# Side-chain replacements in a nanobody against an Hsp90 ATPase activator-like protein

The target is the Activator of Hsp90 ATPase-like protein from Cellulomonas.

Target sequence: MPAKPTVPVARRTVVEVDVAAPAATVWAHVREPHLIRRWFGWDSPGLDAEIRQIFVDLPAVGQHEDGTRTLTWPHGHDVLAVHPGGEGPTRVAVTRASHDGLSSYDGVFDPVDEGWITFLHQLRFALEVHPGEDRVSLVSTGMDAGGRDDPLLFRAGLHGVRGTPVGSHVEATRPDGSRVGGTLVLRSEHQIGIHLHGIAESLLVLVEEPAARRPPHGVVDAYLSTYGLDDAMLAEARRRWAGWWGAA

Starting nanobody (the binder), numbered sequentially rather than by an antibody scheme: QVKLEESGGGSVQTGGSLRLTCAASGRTSDINAMGWFRQAPGKEREFVSGILFAWGLTGYADSVKGRFTISRDNAKNTVDLQMNSLKPEDTAIYYCAASLGGFGYFSLRKYDYWGQGTQVTVSS

Folding the sequences together gives this model.
């Protein structure tokens, strides 16, 4: 029986984060739905069902000789790997199959890549800043990015953050005149992540879709991960959130 | 850019079946997920079923699991919802939706394009 040669599908790293938490803790946060909820996705009526499908029902679980544990999604397209750090941080990485020859990829924006980038940064934030705490997220999606003479990020007081190095302090003066400070923790081609230091430590992530994909100006999605707010504080956070972006 | 058209709605008795079809036209190459939502009188629009194209991942609301099946036909740019063992509580307007996003396909706010809806009525 003749063996056909096989050519490995080229793989690419989409995102890696180092997490200052034990590997077993990180692994639990990719396997147990109530822990996954602390970082994955955004609050919606369907989030629990999505978590179960994505992290429980679909992936194959792998254990490797070096202690690495993996989730592999159907057809081997996506792999999430948790690499033990020994005395150092645990590394979490998502790799995906090459875009090679895919007609559906526009050469600029892959929405699944962007989701993984956001989520792994949210995972790191949840585990490093808010271990053991449940998340409540605030969301504004589909916002027009604005033309050159009226950009959304300028109106939001965030126009200067693109020139700021990761690790640097940033401040925003929001449309209502209030100020919020933070630290830039993520900058990529399509994303900005800011650890906000206001009432509570929270993570703001902005995802920008380019104009070519979302005419005429592109679209911004904004996500805030909050932890540990009582009902009154959360109500205030929601009011400030709504005023930050306008009626989107 | 993307237009969605539902068909296949109608009236059936409890225990009956219907097949809904959603046809996508326009700039369909950017669609990464399609789903079905429904809205009963006096209620909010809710997720029924969805398919994420990248992984062939199908999802179902708990209320329809085992009774409804979503499937996709790439050649025709259609997504079907086979609804079996229908109950009066399934009565609603059913909307097809399409998303250009990756994750969050259970959430209304991640869907960019919507059809006009098709009525499904399940009598006792």

All structures here are predicted, and every ranking is computed from their interfaces rather than measured.

## Round 1

The first replacement is F to W at position 103, in the binder's CDR3. F103 sits among the target's F40, I54, V112, G115, W116 and F119. The variant ranks about the same as the starting design, which remains the incumbent, or best design so far.

W103 keeps these neighbors and adds a hydrogen bond to the backbone of target V112, while binder R109 gains one to the backbone of target D43. The hydrophobic pocket seems to accept a larger aromatic ring without rewarding it.

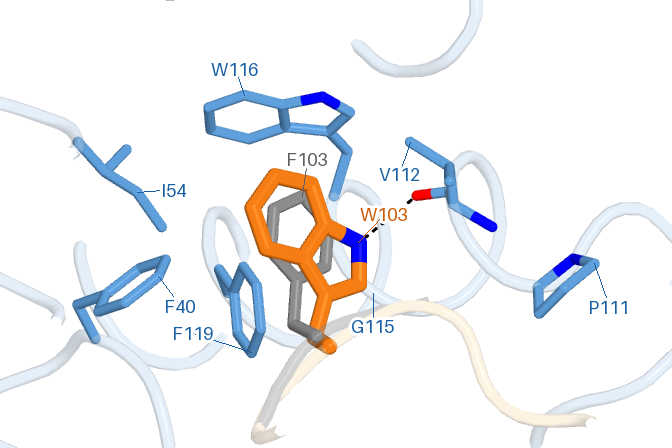
F to W at position 103 near target F40, V112 and W116, with the old side chain gray, the new one orange and target residues blue. In every panel, a dashed line is a polar contact in that particular model; a bond that most other predictions lack is treated as absent in the text.

## Round 2

Next comes K to G at position 110, also in CDR3. K110 lies against the target's W42, forms a salt bridge with D221 and hydrogen-bonds to Y223. This design ranks worse and is set aside.

Glycine makes no lasting contact with the target. Lysine offers both a hydrocarbon stem for the tryptophan and a charged tip for the polar partners, and losing these probably explains the drop.

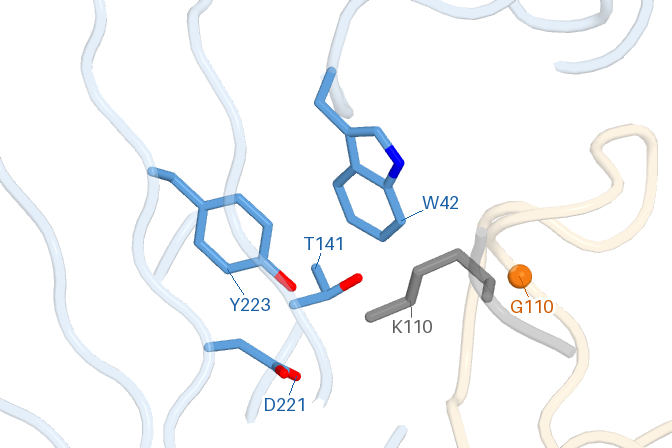
K to G at position 110, with target W42, D221 and Y223.

## Round 3

In CDR2, the replacement is W to R at position 55. W55 touches the target's I54, W73, D78 and W116 and donates a hydrogen bond to D78. The result ranks far worse, so W55 stays.

The variant cannot be placed on the target with confidence, leaving no contacts to interpret. Arginine could in principle pair with D78, but a flexible, charged chain is probably a poor substitute for a ring between two tryptophans.

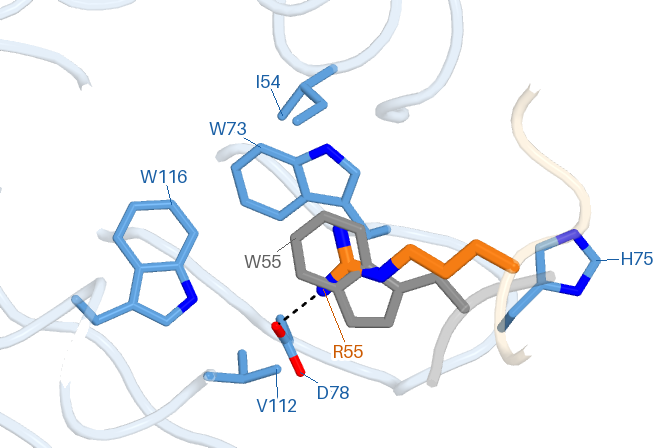
W to R at position 55, with target I54, W73, D78 and W116.

## Round 4

This round tests R to W at position 27, in CDR1, where R27 hydrogen-bonds to the backbone of target A212. The ranking is essentially unchanged, and the incumbent stands.

W27 finds no consistent partner on the target. Since the bond disappears without a penalty, it probably contributes little, as is common for exposed hydrogen bonds that compete with water.

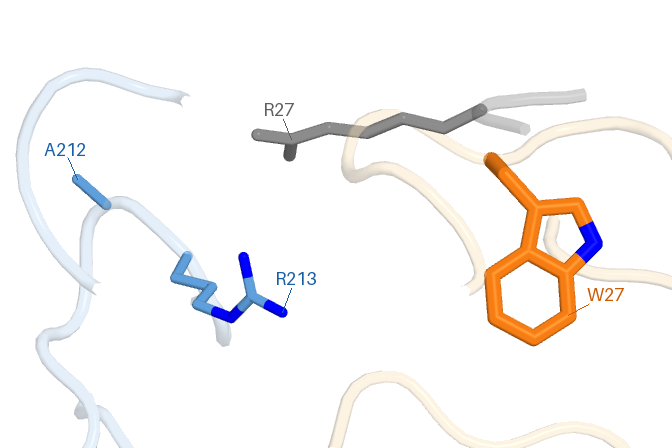
R to W at position 27, with target A212 and R213.

## Round 5

Back in CDR3, the replacement is R to S at position 109. R109 rests against target V139, and its backbone hydrogen-bonds to T141. The variant ranks level with the incumbent and is not adopted.

S109 only grazes T141. The long arginine side chain, despite its contact with the target's strand, appears dispensable.

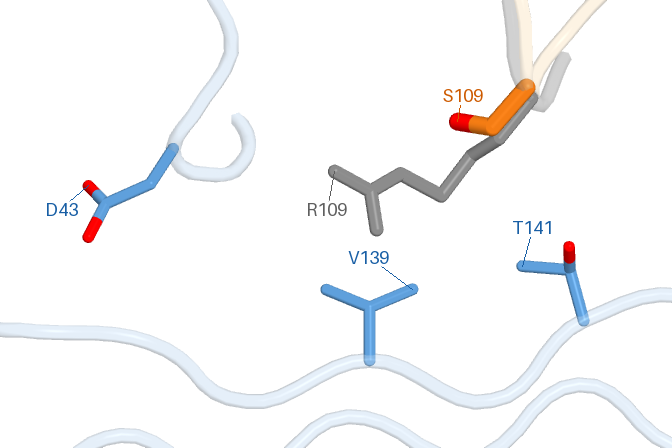
R to S at position 109, with target D43, V139 and T141.

## Round 6

The next replacement is F to Q at position 106, in CDR3. F106 lies over G46 and A49 on a target helix. This variant ranks better and becomes the incumbent.

Q106 keeps the contact with G46, gives up A49 and makes no new bond, so the contacts do not explain the gain. One possibility is that these small residues bury little of a phenyl ring, making a polar side chain more suitable.

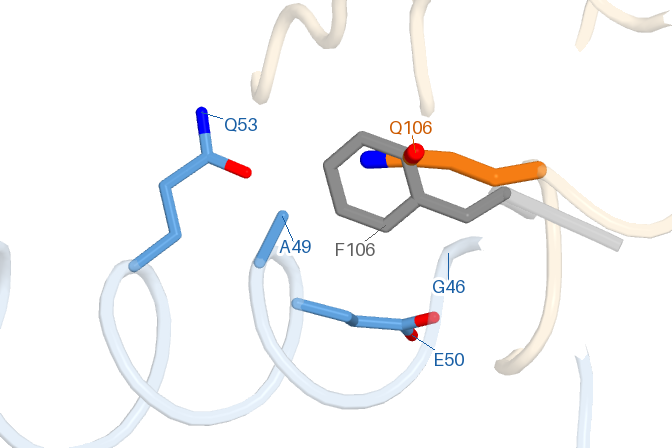
F to Q at position 106, with target G46, A49, E50 and Q53.

## Round 7

With Q106 in place, this round tries L to K at position 57, in CDR2. L57 nestles against Q53, I54 and L58 of the target. The design ranks far worse and is discarded.

No reliable binding arrangement emerges for it. Leucine's branched, nonpolar side chain matches this largely hydrophobic helical surface, whereas lysine would presumably fit less snugly and bring a charge that none of these residues can balance.

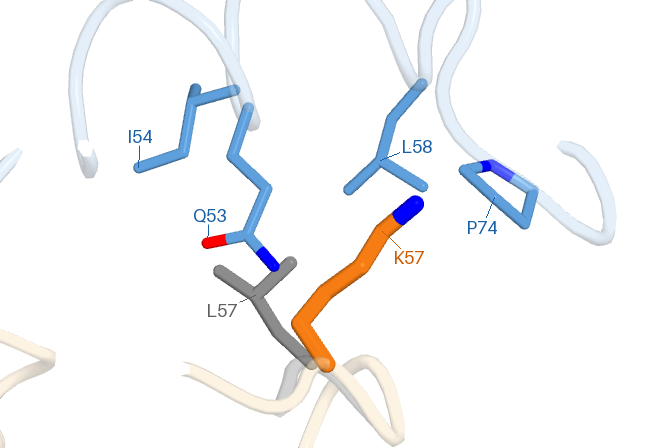
L to K at position 57, with the variant laid onto the earlier design's pose beside target Q53, I54 and L58.

## Round 8

The replacement here is Y to K at position 105, in CDR3. In the incumbent, Y105 leans on target E50 and hydrogen-bonds to Q53. Lysine ranks far worse, and Y105 is retained.

The prediction again fails to settle on a trustworthy complex. A nearby glutamate might seem to invite a positive charge, but the tyrosine's flat ring and hydroxyl probably supply a fit that charge alone cannot replace.

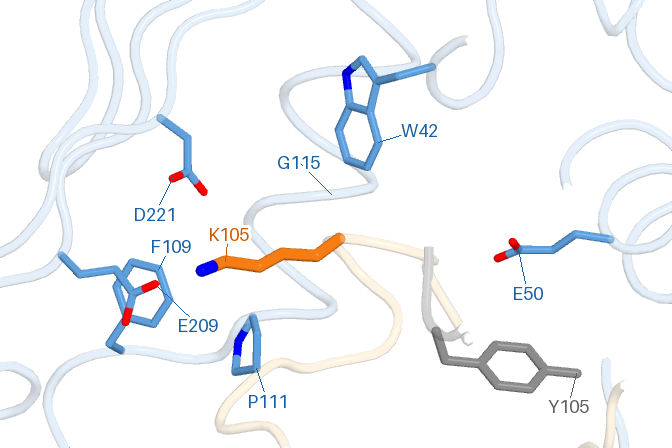
Y to K at position 105, with the variant laid onto the earlier design's pose and target W42, E50 and P111 among the residues drawn.

## Round 9

CDR2 now receives L to S at position 57, replacing the leucine that contacts target Q53, I54 and L58. The variant ranks far worse than the incumbent, which keeps its place.

S57 merely brushes target L58 and P74. Binder S107 gains a hydrogen bond to target S44, but binder W55 loses target W116, and binder G104 and Y105 both lose target E50. Since lysine and serine both fare poorly, leucine's nonpolar bulk probably matters, and it may also help seat the neighboring loop.

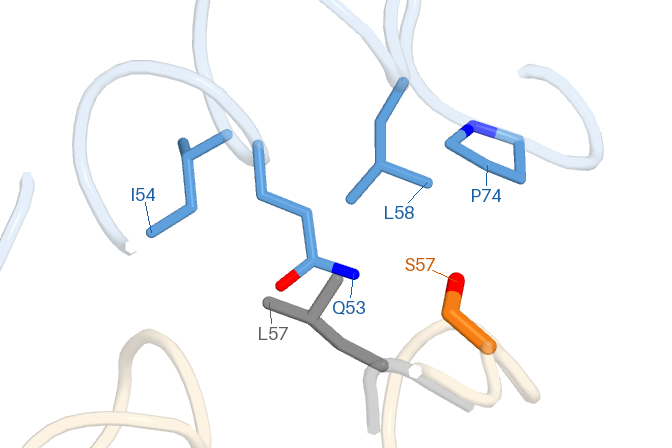
L to S at position 57, with target Q53, I54, L58 and P74.

## Round 10

Further along CDR2 comes G to R at position 59. G59 has only a faint contact with target Q53. The replacement ranks far worse and is dropped.

R59 makes only glancing contact with target P45 and G46, and binder K110 loses its hydrogen bond to target Y223. These changes hardly explain so large a fall. Glycine may provide clearance or backbone freedom, so a residue with little contact is not necessarily free to change.

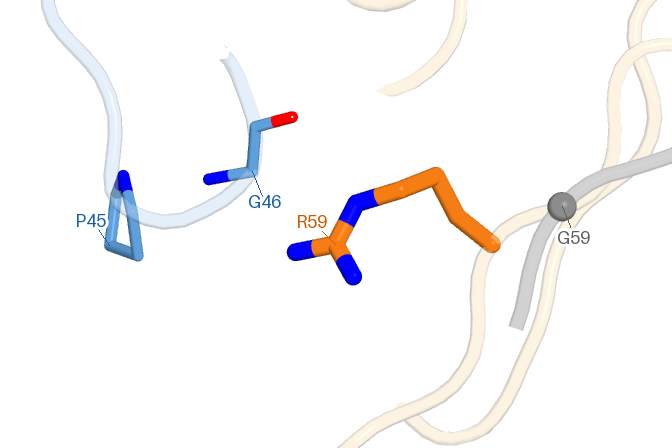
G to R at position 59, with target P45 and G46.

## Round 11

This round tests W to Y at position 55, in CDR2. In the incumbent, W55 touches target I54, W73, D78 and W116, though without its earlier hydrogen bond. Tyrosine ranks better, giving a new incumbent with both Y55 and Q106.

Y55 stays against W73 and D78 and hydrogen-bonds to D78 and W116. Its hydroxyl can both donate and accept hydrogen bonds, which suits a carboxylate and an indole NH. Together with the arginine result, this suggests that the site favors an aromatic ring with a well-placed polar group.

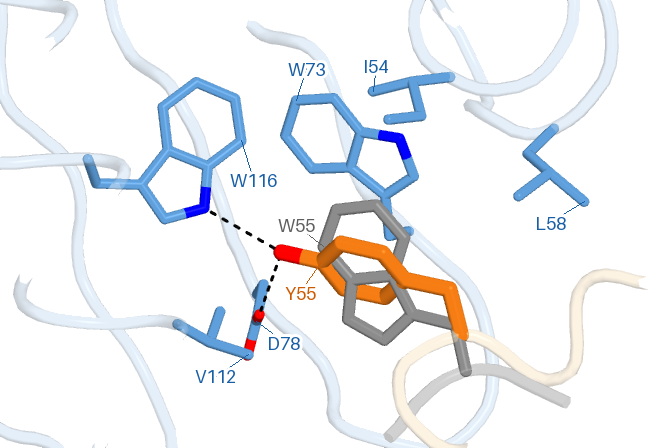
W to Y at position 55, with target W73, D78 and W116.

## Round 12

Near the end of CDR3, the replacement is D to E at position 112. The binder's D112 forms a salt bridge with target R214. The two designs rank about equally, so D112 stays.

E112 preserves the bridge and also lies against R214. Elsewhere, binder R109 gains a hydrogen bond to the backbone of target D43, while binder K110 loses contact with target W42. The flexible arginine apparently accommodates either length of acidic side chain.

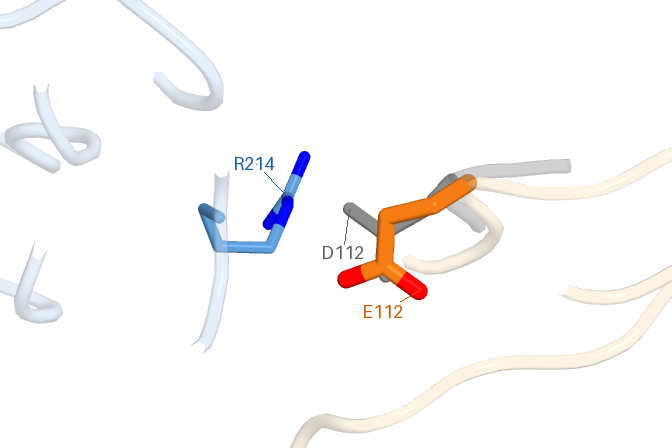
D to E at position 112, with target R214.

## Round 13

The next replacement is F to Q at position 103, the CDR3 residue enclosed by target F40, I54, V112, G115, W116 and F119. It ranks far worse, and the incumbent is kept.

Q103 still touches F40 and F119 but shifts toward W42 and E50, hydrogen-bonding to the former's backbone and to the latter. Binder D30 gains a salt bridge with target R213, among other rearrangements, while binder R109 and K110 lose their links to target V139 and Y223. The new polar bonds probably cannot compensate for leaving much of a hydrophobic pocket unfilled.

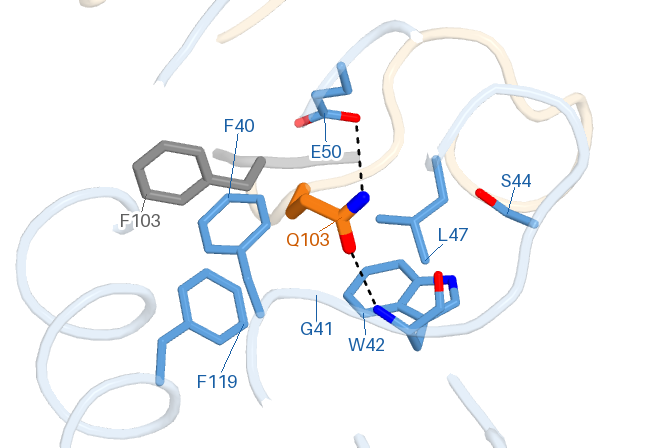
F to Q at position 103, with target F40, W42, E50 and F119.

## Round 14

R to S at position 109 is now tried in the design carrying Y55 and Q106, where this CDR3 arginine contacts only target V139. Once more the ranking holds steady, and R109 remains.

S109 hydrogen-bonds to target T141 through its backbone, which requires no particular side chain. The same outcome in two backgrounds strengthens the inference that arginine is not essential here.

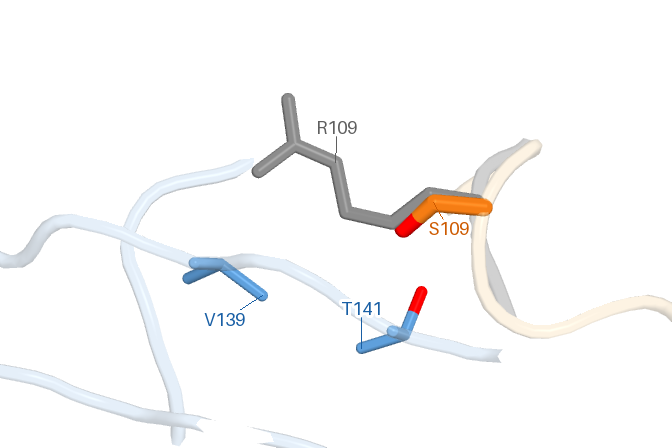
R to S at position 109, with target V139 and T141.

## Round 15

In CDR1, the replacement is N to K at position 32. N32 lightly contacts target P111 and R213. The variant ranks worse and is not carried forward.

K32 lies against P111 and hydrogen-bonds to the backbone of target S104, so the contacts alone would not suggest a decline. A positive charge near target R213, or the cost of immobilizing a long side chain, might outweigh them.

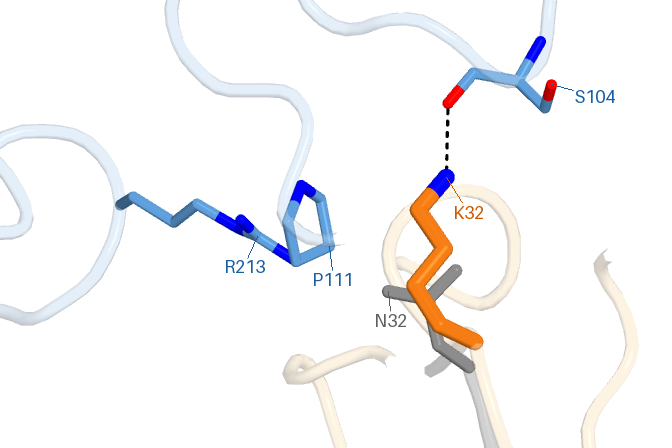
N to K at position 32, with target S104, P111 and R213.

## Round 16

This round tries F to L at position 103, where the CDR3 ring meets target F40, I54, V112, G115, W116 and F119. Leucine ranks far worse, leaving F103 in place.

L103 remains in the pocket but no longer reaches I54 or G115. Binder D30 gains a salt bridge with target R213, and the backbone of binder Y105 bonds to target E50, without rescuing the design. With F and W ranking alike and Q and L far below, the pocket seems to need aromatic size and shape as well as hydrophobicity.

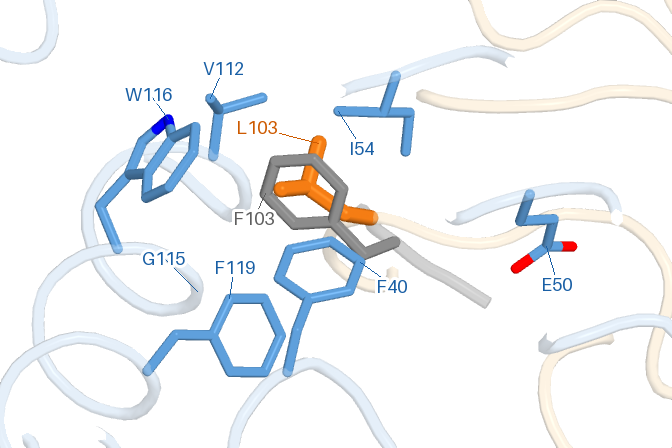
F to L at position 103, with target F40, I54, V112, G115, W116 and F119.

## Round 17

The replacement is G to K at position 101, in CDR3, where G101 just skims target P111. This design ranks better and takes over as the incumbent.

K101 forms salt bridges with target E209 and D221. Binder D30 also pairs with target R213, and binder K110 settles against target Y223. Like charges come close too: binder K101 to target R214, and binder D112 to target E209. Reaching the acidic patch probably outweighs these repulsions.

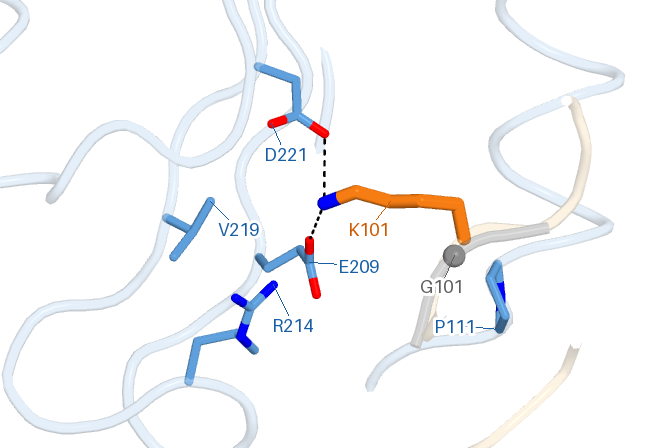
G to K at position 101, with target E209, R214 and D221.

## The best design

The best design overall combines F to Q at position 106, W to Y at position 55 and G to K at position 101. It ranks far better than the start, and its interface is predicted with confidence.

Final sequence: QVKLEESGGGSVQTGGSLRLTCAASGRTSDINAMGWFRQAPGKEREFVSGILFAYGLTGYADSVKGRFTISRDNAKNTVDLQMNSLKPEDTAIYYCAASLKGFGYQSLRKYDYWGQGTQVTVSS

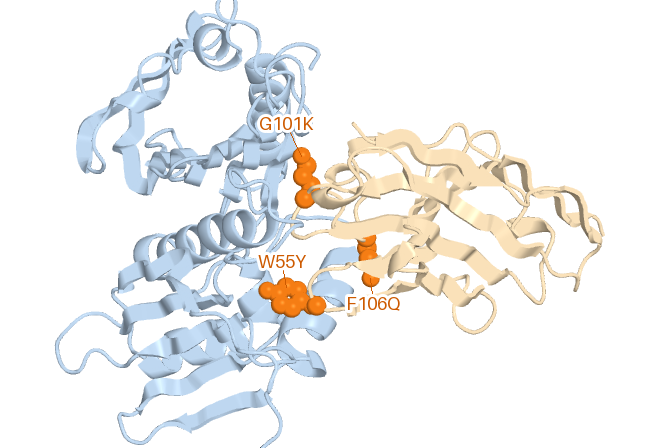
The whole final complex, with the target pale blue, the binder pale orange and the side chains that differ from the start as orange spheres.

## What this target wants from a binder

The predictions favor an aromatic anchor, F or W, at binder position 103, filling the pocket around target F40, V112, W116 and F119. In CDR2 they favor Y55, whose hydroxyl meets target D78 and W116, and nonpolar L57 against the target helix. Along that helix, they favor keeping binder Y105 and prefer Q to F at position 106.

Positive charge is favored where it reaches a suitable partner: binder K101 beside target E209 and D221, and binder K110 beside target W42 and Y223. Either D or E at binder position 112 pairs with target R214, and positions 27 and 109 tolerate the replacements tried.

The predictions disfavor smaller, nonaromatic residues at binder position 103, serine at 57 and glycine at 110. They also disfavor long, positive side chains at 32, 55, 57, 59 and 105, even where an acidic target residue lies nearby.